# Reshaping a nanobody against 8-oxo-dGTP diphosphatase

A phenylalanine sits on a strand of 8-oxo-dGTP diphosphatase from Flammeovirga, amid aliphatic and charged side chains. Our nanobody is modelled against this patch. All structures, and all gains, losses and ties, are computed estimates rather than measurements.

Target: MKPIQVVAAVIIDDQQRLLITQRPLHKSQGGLWEFPGGKVENSESNEEALVREIKEELSVTITVGEFIDSCQHDYGNIVIELIAYFSKVKEGSIQLNEHIDMQWISVEELEQYEWAPADVPIVDKIKENLETKLEIK

Starting nanobody: QVQLVESGGGLVQSGDSLRLSCTASGRTIIFSTMGWYRQAPGKRRELVADIKIFGTANYADSVKGRFTISRDNTKDTVYLQMNSLKPEDTAVYYCNAKEFSSGKEYWGKGTQVTVSS

Here is the predicted structure of the unmutated complex.
């Protein structure tokens, strides 16, 4: 089964908070929290798809930043590949066109939310950034 | 094209303070781990301090309690406040940016810090 490619934006503000959004109740995994995004369409790059999806869903233009991770999730009847990027709002004020709620949270608050299963590996990757590393150069 | 430009180095006396700045152009630093490294003559380059995307800072043991790293994402600038300087802190100090996933690194040209006894 070929995975469906889905892009997600981890949008960070100047206070290092993350934007999280709550899935519409009528969709699969309704009411769970996710990073906003959507399917990559034919002939789009991942960045192009992400900018388009965020404009549609949140009415803002984002700058797409660094790649975070790419993780597959098997929902049984479909397999998705969730491809996540850090992002920042470039222009506009956020409006919820599809999601039922949003929150700007600190990274320490990530564990307080019930995440869509596909987003969990991305949450875990972000949490690894809190750990101390020894670097020898 | 990404550039990191350090400033604030100089010649100071033992016990003095100095503040280094590193400003990025060509990319925002908000998505990067930013760091300061130093290299003394005849020695390997060593990590002095880094600061993660979400603000967690790490320090080499030799500088803990004396140096403080901070970032201002609105100015794409990272700072190193160096207090209680010792002659052993004499080195070229390099700014570093590290991509989150790939680990690709960008380096400044360095700024000299010299601490006389």

Numbering runs sequentially along each chain, without an antibody scheme. Each step makes swaps in the working design, the best nanobody so far, and is compared with it.

## Step 1: F31I, S32P, I53L

In CDR1, Phe31 lies against target Ile12, Gly65, Glu66, Phe86 and Ser87, while Ser32 grazes Glu66. CDR2's Ile53 touches target Phe86 and makes backbone hydrogen bonds to Gln16 and Asn129.

Predicted binding is sharply reduced, with no reliable pose. Losing the broadly packed ring is one possible cause.

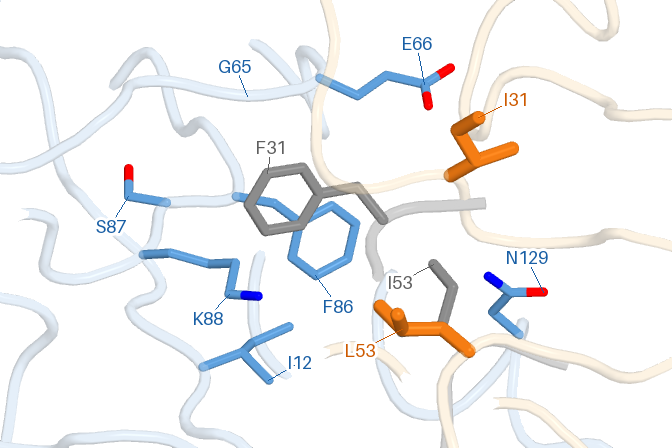
I53L and F31I near target Ile12, Glu66 and Phe86, with old side chains gray, new ones orange and target residues blue. Throughout, dashed lines are the polar contacts of just the one model drawn; the text follows the consensus of the predictions, so the two can differ.

## Step 2: I29V, I30F, F31S

Within CDR1, Ile29 has no lasting contact, Ile30 touches only target Ile12, and Phe31 covers the patch around target Phe86.

The modelled interface improves, and this becomes the working design. Phe30 spans target Ile12, Gly65, Phe86, Ser87 and Lys88, while Ser31 hydrogen-bonds to the Glu66 backbone. The ring has effectively moved one position, perhaps fitting these strands better.

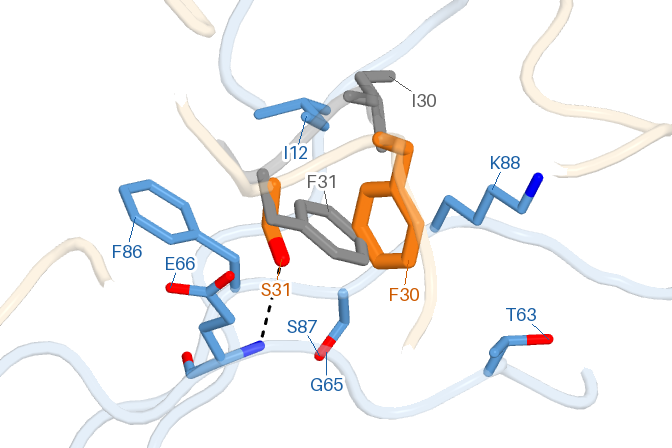
F31S and I30F beside target Ile12, Glu66, Phe86 and Lys88.

## Step 3: I53L, F54L, S101F

Ile53 touches target Phe86, and CDR3's Ser101 touches Phe67. CDR2's Phe54 nestles among target Ile12, Gln16, Leu18, Phe86, Val107, Ile126 and Leu130.

The calculation disfavors this set. The pose shifts and Phe101 gains broad contacts, but Leu54 touches only target Gln16 and Leu134. Vacating the hydrophobic pocket may outweigh the gains.

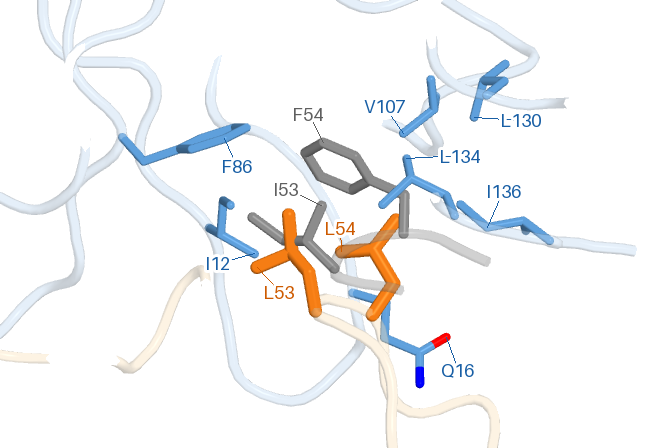
F54L and I53L with target Gln16, Val107, Leu130 and Leu134.

## Step 4: F30N

Binder Phe30 covers target Ile12, Gly65 and Phe86 through Lys88.

The modelled interface deteriorates badly, leaving no dependable pose. This lone swap suggests that a small polar amide cannot replace the ring's nonpolar surface.

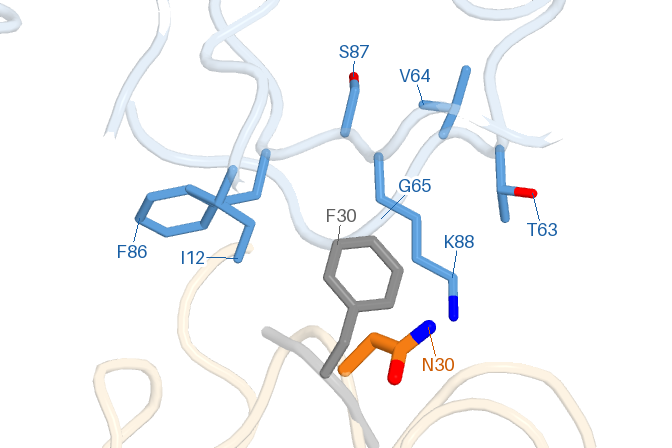
F30N, overlaid on the earlier pose, near target Ile12, Phe86 and Lys88.

## Step 5: R27L, D50W, S101W

CDR1's Arg27 forms a salt bridge with target Glu66, CDR2's Asp50 brushes Leu134, and Ser101 rests on Phe67.

Predicted binding is essentially unchanged, so the working design stays. Trp50 meets target Leu134, and Trp101 lies along Phe67 to Asp69. Losing the salt bridge and reshuffling hydrogen bonds to Glu66 may cancel the added packing.

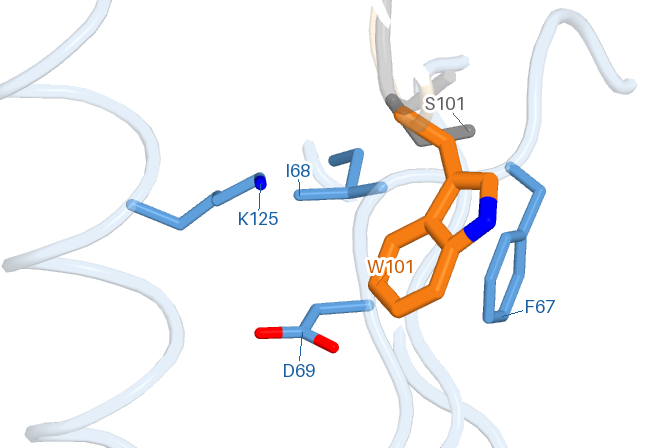
S101W beside target Phe67, Ile68, Asp69 and Lys125.

## Step 6: F54L

Binder Phe54 occupies the pocket that includes target Leu18, Val107 and Ile126.

On its own, this swap reduces predicted binding. Leu54 stays in the pocket but no longer reaches target Phe86 or Ile126, suggesting that size and shape matter here alongside hydrophobicity.

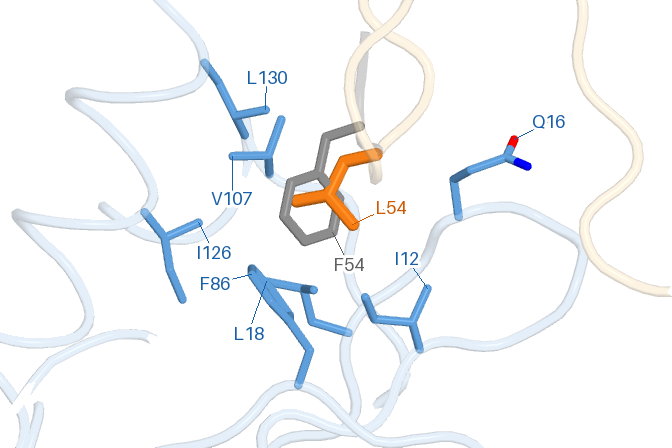
F54L among target Leu18, Phe86, Val107 and Ile126.

## Step 7: I53L, K98E, S101F

Ile53 contacts target Phe86. In CDR3, Lys98 skims target Glu66 and Ser101 touches Phe67.

The calculation strongly favors the trio, which is carried forward. In a shifted pose, Phe101 packs against target Glu66, Ile68, Phe86, Lys125, Ile126 and Asn129. Leu53 adds Ile12 and Gln16, Glu98 has no stable partner, and binder Arg27 switches to target Glu47.

Two of these swaps appeared in step 3. Keeping Phe54 may let their extra packing pay off, though K98E also differs.

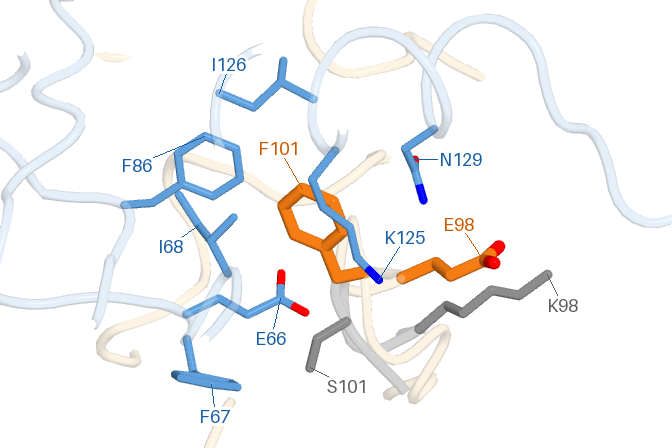
S101F and K98E with target Glu66, Ile68, Phe86 and Ile126.

## Step 8: T28Q, S31L, F100S

CDR1's Thr28 touches target Glu66, and Ser31 touches Phe86. CDR3's Phe100 lies on target Phe86, Asn129 and Leu130.

Predicted binding is greatly reduced, and no convincing pose emerges. Removing ring 100 plausibly leaves a gap, although larger residues at 28 and 31 could also crowd the interface.

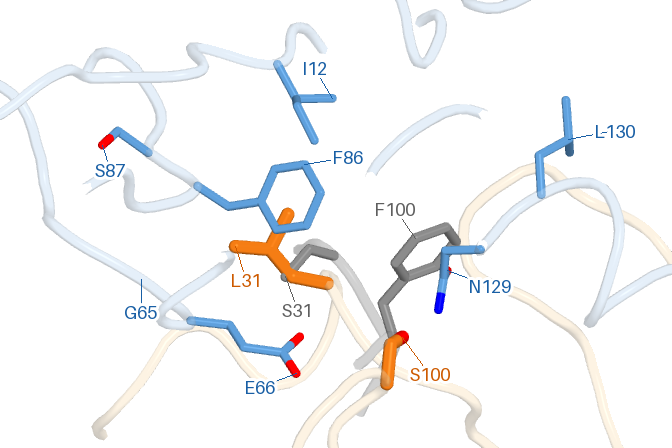
F100S and S31L near target Phe86, Asn129 and Leu130.

## Step 9: T28S, F30Y, E99I

Thr28 and CDR3's Glu99 both touch target Glu66, the latter despite their shared charge. Phe30 lies on the strands around target Phe86.

This combination is heavily disfavored by the calculation. Removing a repulsion sounds helpful, but without a trustworthy pose the three effects cannot be untangled.

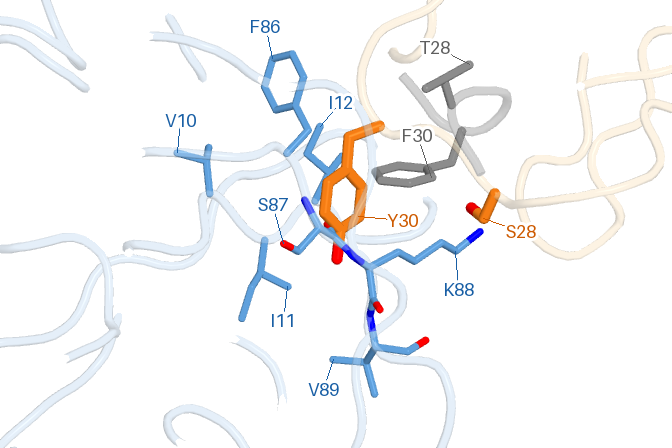
F30Y and T28S, superposed on the earlier pose, near target Ile12, Phe86 and Lys88.

## Step 10: S31Y, L53V, F101Y

Binder Ser31, Leu53 and Phe101 all meet target Phe86, with Phe101 also reaching Ile68 and Ile126.

The modelled interface deteriorates severely, and placement becomes uncertain. The tyrosines may crowd this shared patch, or the shorter valine may underfill it.

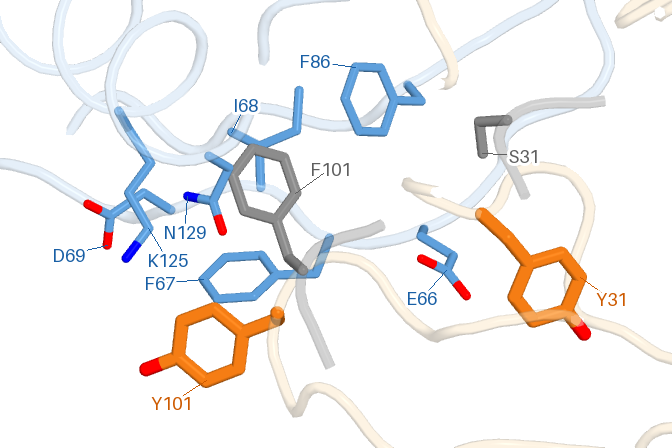
F101Y and S31Y near target Glu66, Ile68 and Phe86.

## Step 11: R27Y, S31V, F100L

Arg27 pairs with target Glu47 and hydrogen-bonds to the Val64 backbone. Ser31 and Phe100 both contact target Phe86.

Predicted binding is much reduced, with no settled pose. Giving up a salt bridge and an aromatic ring together probably contributes.

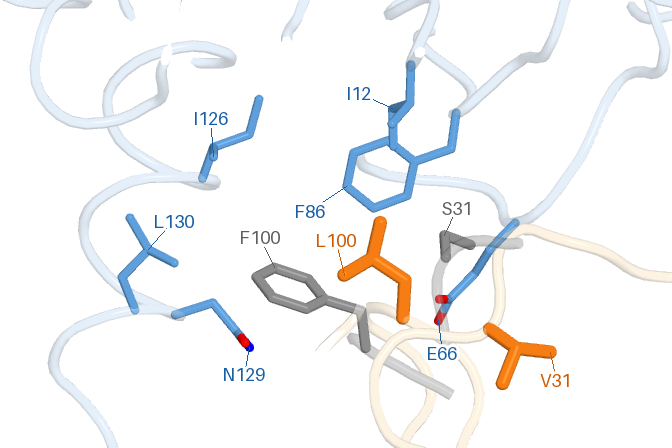
F100L and S31V, placed on the earlier pose, near target Phe86 and Leu130.

## Step 12: R27L, F30G, F101P

Arg27 bridges to target Glu47, while Phe30 and Phe101 both pack against target Phe86.

The calculation strongly disfavors these swaps and finds no reliable pose. Glycine and proline remove two rings and alter backbone flexibility, either of which could unseat the loops.

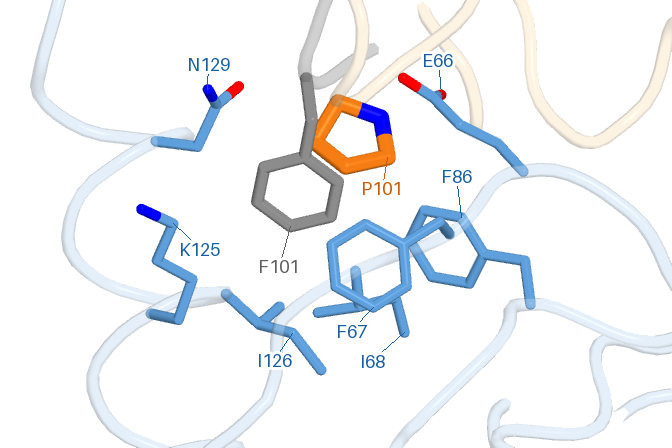
F101P, overlaid on the earlier pose, near target Ile68, Phe86 and Ile126.

## Step 13: K52L

CDR2's Lys52 makes only glancing contact with target Gln16.

Predicted binding is improved, and the swap joins the working design. Leu52 settles against the target's helical Lys133 and Leu134. Binder Thr56 also reaches Leu134, and Gly55 gains a backbone hydrogen bond to Gln16. Leucine probably suits both the neighboring leucine and the lysine's hydrocarbon stem, without bringing another positive charge.

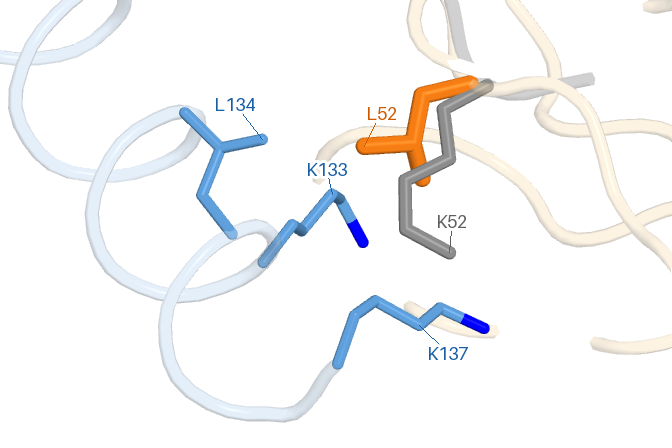
K52L beside target Lys133, Leu134 and Lys137.

## Step 14: S31F, L52P, S102D

Ser31 touches target Phe86, Leu52 rests on Lys133 and Leu134, and CDR3's Ser102 makes a backbone hydrogen bond to Glu66.

The modelled interface deteriorates markedly. Phe31 packs widely, but Pro52 loses the helix contacts, Asp102 brings negative charge near target Glu66, and Arg27's salt bridge disappears. These costs likely outweigh the added ring.

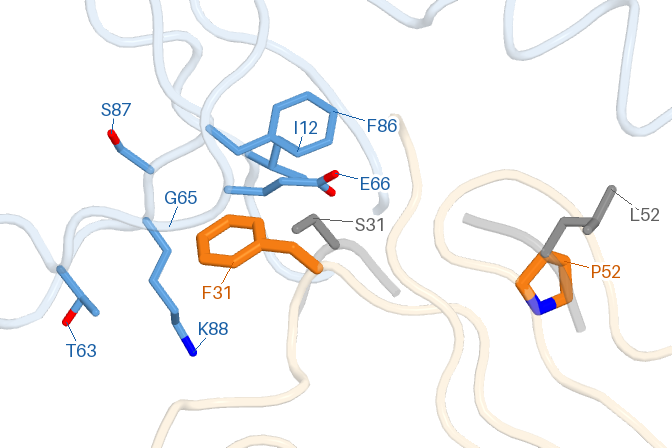
S31F and L52P with target Ile12, Glu66, Phe86 and Lys88.

## Step 15: N58T

CDR2's Asn58 leans against target Lys137.

This modest swap is strongly disfavored by the calculation. Thr58 hardly reaches Lys137, and across the interface binder Arg27 and Thr28 lose contacts. The local change does not explain so large an effect.

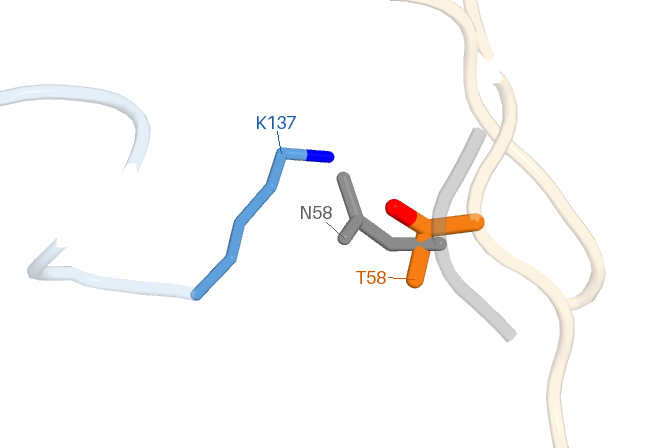
N58T next to target Lys137.

## Step 16: F30Y, D50L, S102G

Phe30 covers the target strands, Asp50 grazes target Lys137, and Ser102 bonds through its backbone to Glu66.

Predicted binding is substantially reduced. Tyr30 gains hydrogen bonds to the target backbone, but Leu50 finds no partner, Gly102 loses its bond, and binder Phe54 and Gly55 lose theirs to Gln16. New hydrogen bonds in one loop may not repay losses in others.

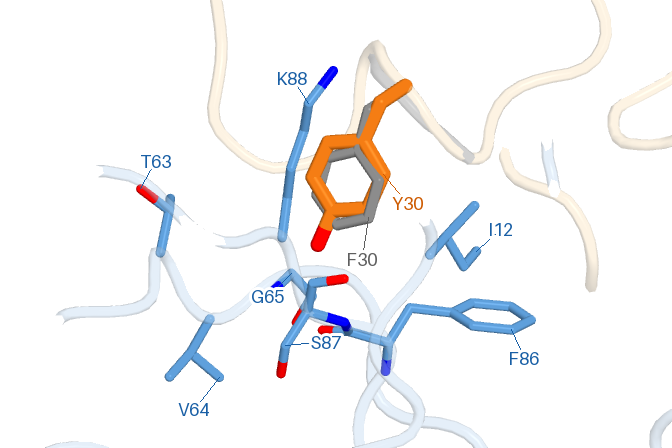
F30Y among target Ile12, Gly65, Phe86 and Ser87.

## The resulting nanobody

The best design carries I29V, I30F, F31S, K52L, I53L, K98E and S101F. Its modelled interface is confident, and its predicted binding is greatly improved over the start.

Final sequence: QVQLVESGGGLVQSGDSLRLSCTASGRTVFSSTMGWYRQAPGKRRELVADILLFGTANYADSVKGRFTISRDNTKDTVYLQMNSLKPEDTAVYYCNAEEFFSGKEYWGKGTQVTVSS

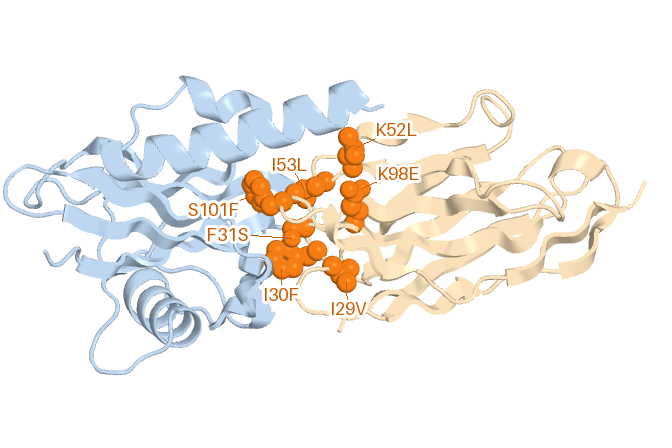
The final complex, with the target pale blue, the binder pale orange and changed side chains as orange spheres.

## What this target wants

The predictions favor hydrophobic packing from all three loops around target Phe86. Single swaps support phenylalanine at binder position 30 on the strands, phenylalanine at 54 in the Leu18, Val107 and Ile126 pocket, and leucine at 52 against the helix. They also favor asparagine over threonine at 58, for unclear reasons.

Combined swaps suggest keeping Phe100, Phe101 and Leu53 on the central patch, a small serine at 31, and Arg27 paired with target Glu47. Backbone hydrogen bonds to target Gln16 and Glu66 complete the modelled interface.

The calculations argue against shrinking the four rings. More tentatively, they discourage tyrosine at 30 or 101, proline at the tested loop positions, and additional negative charge beside target Glu66.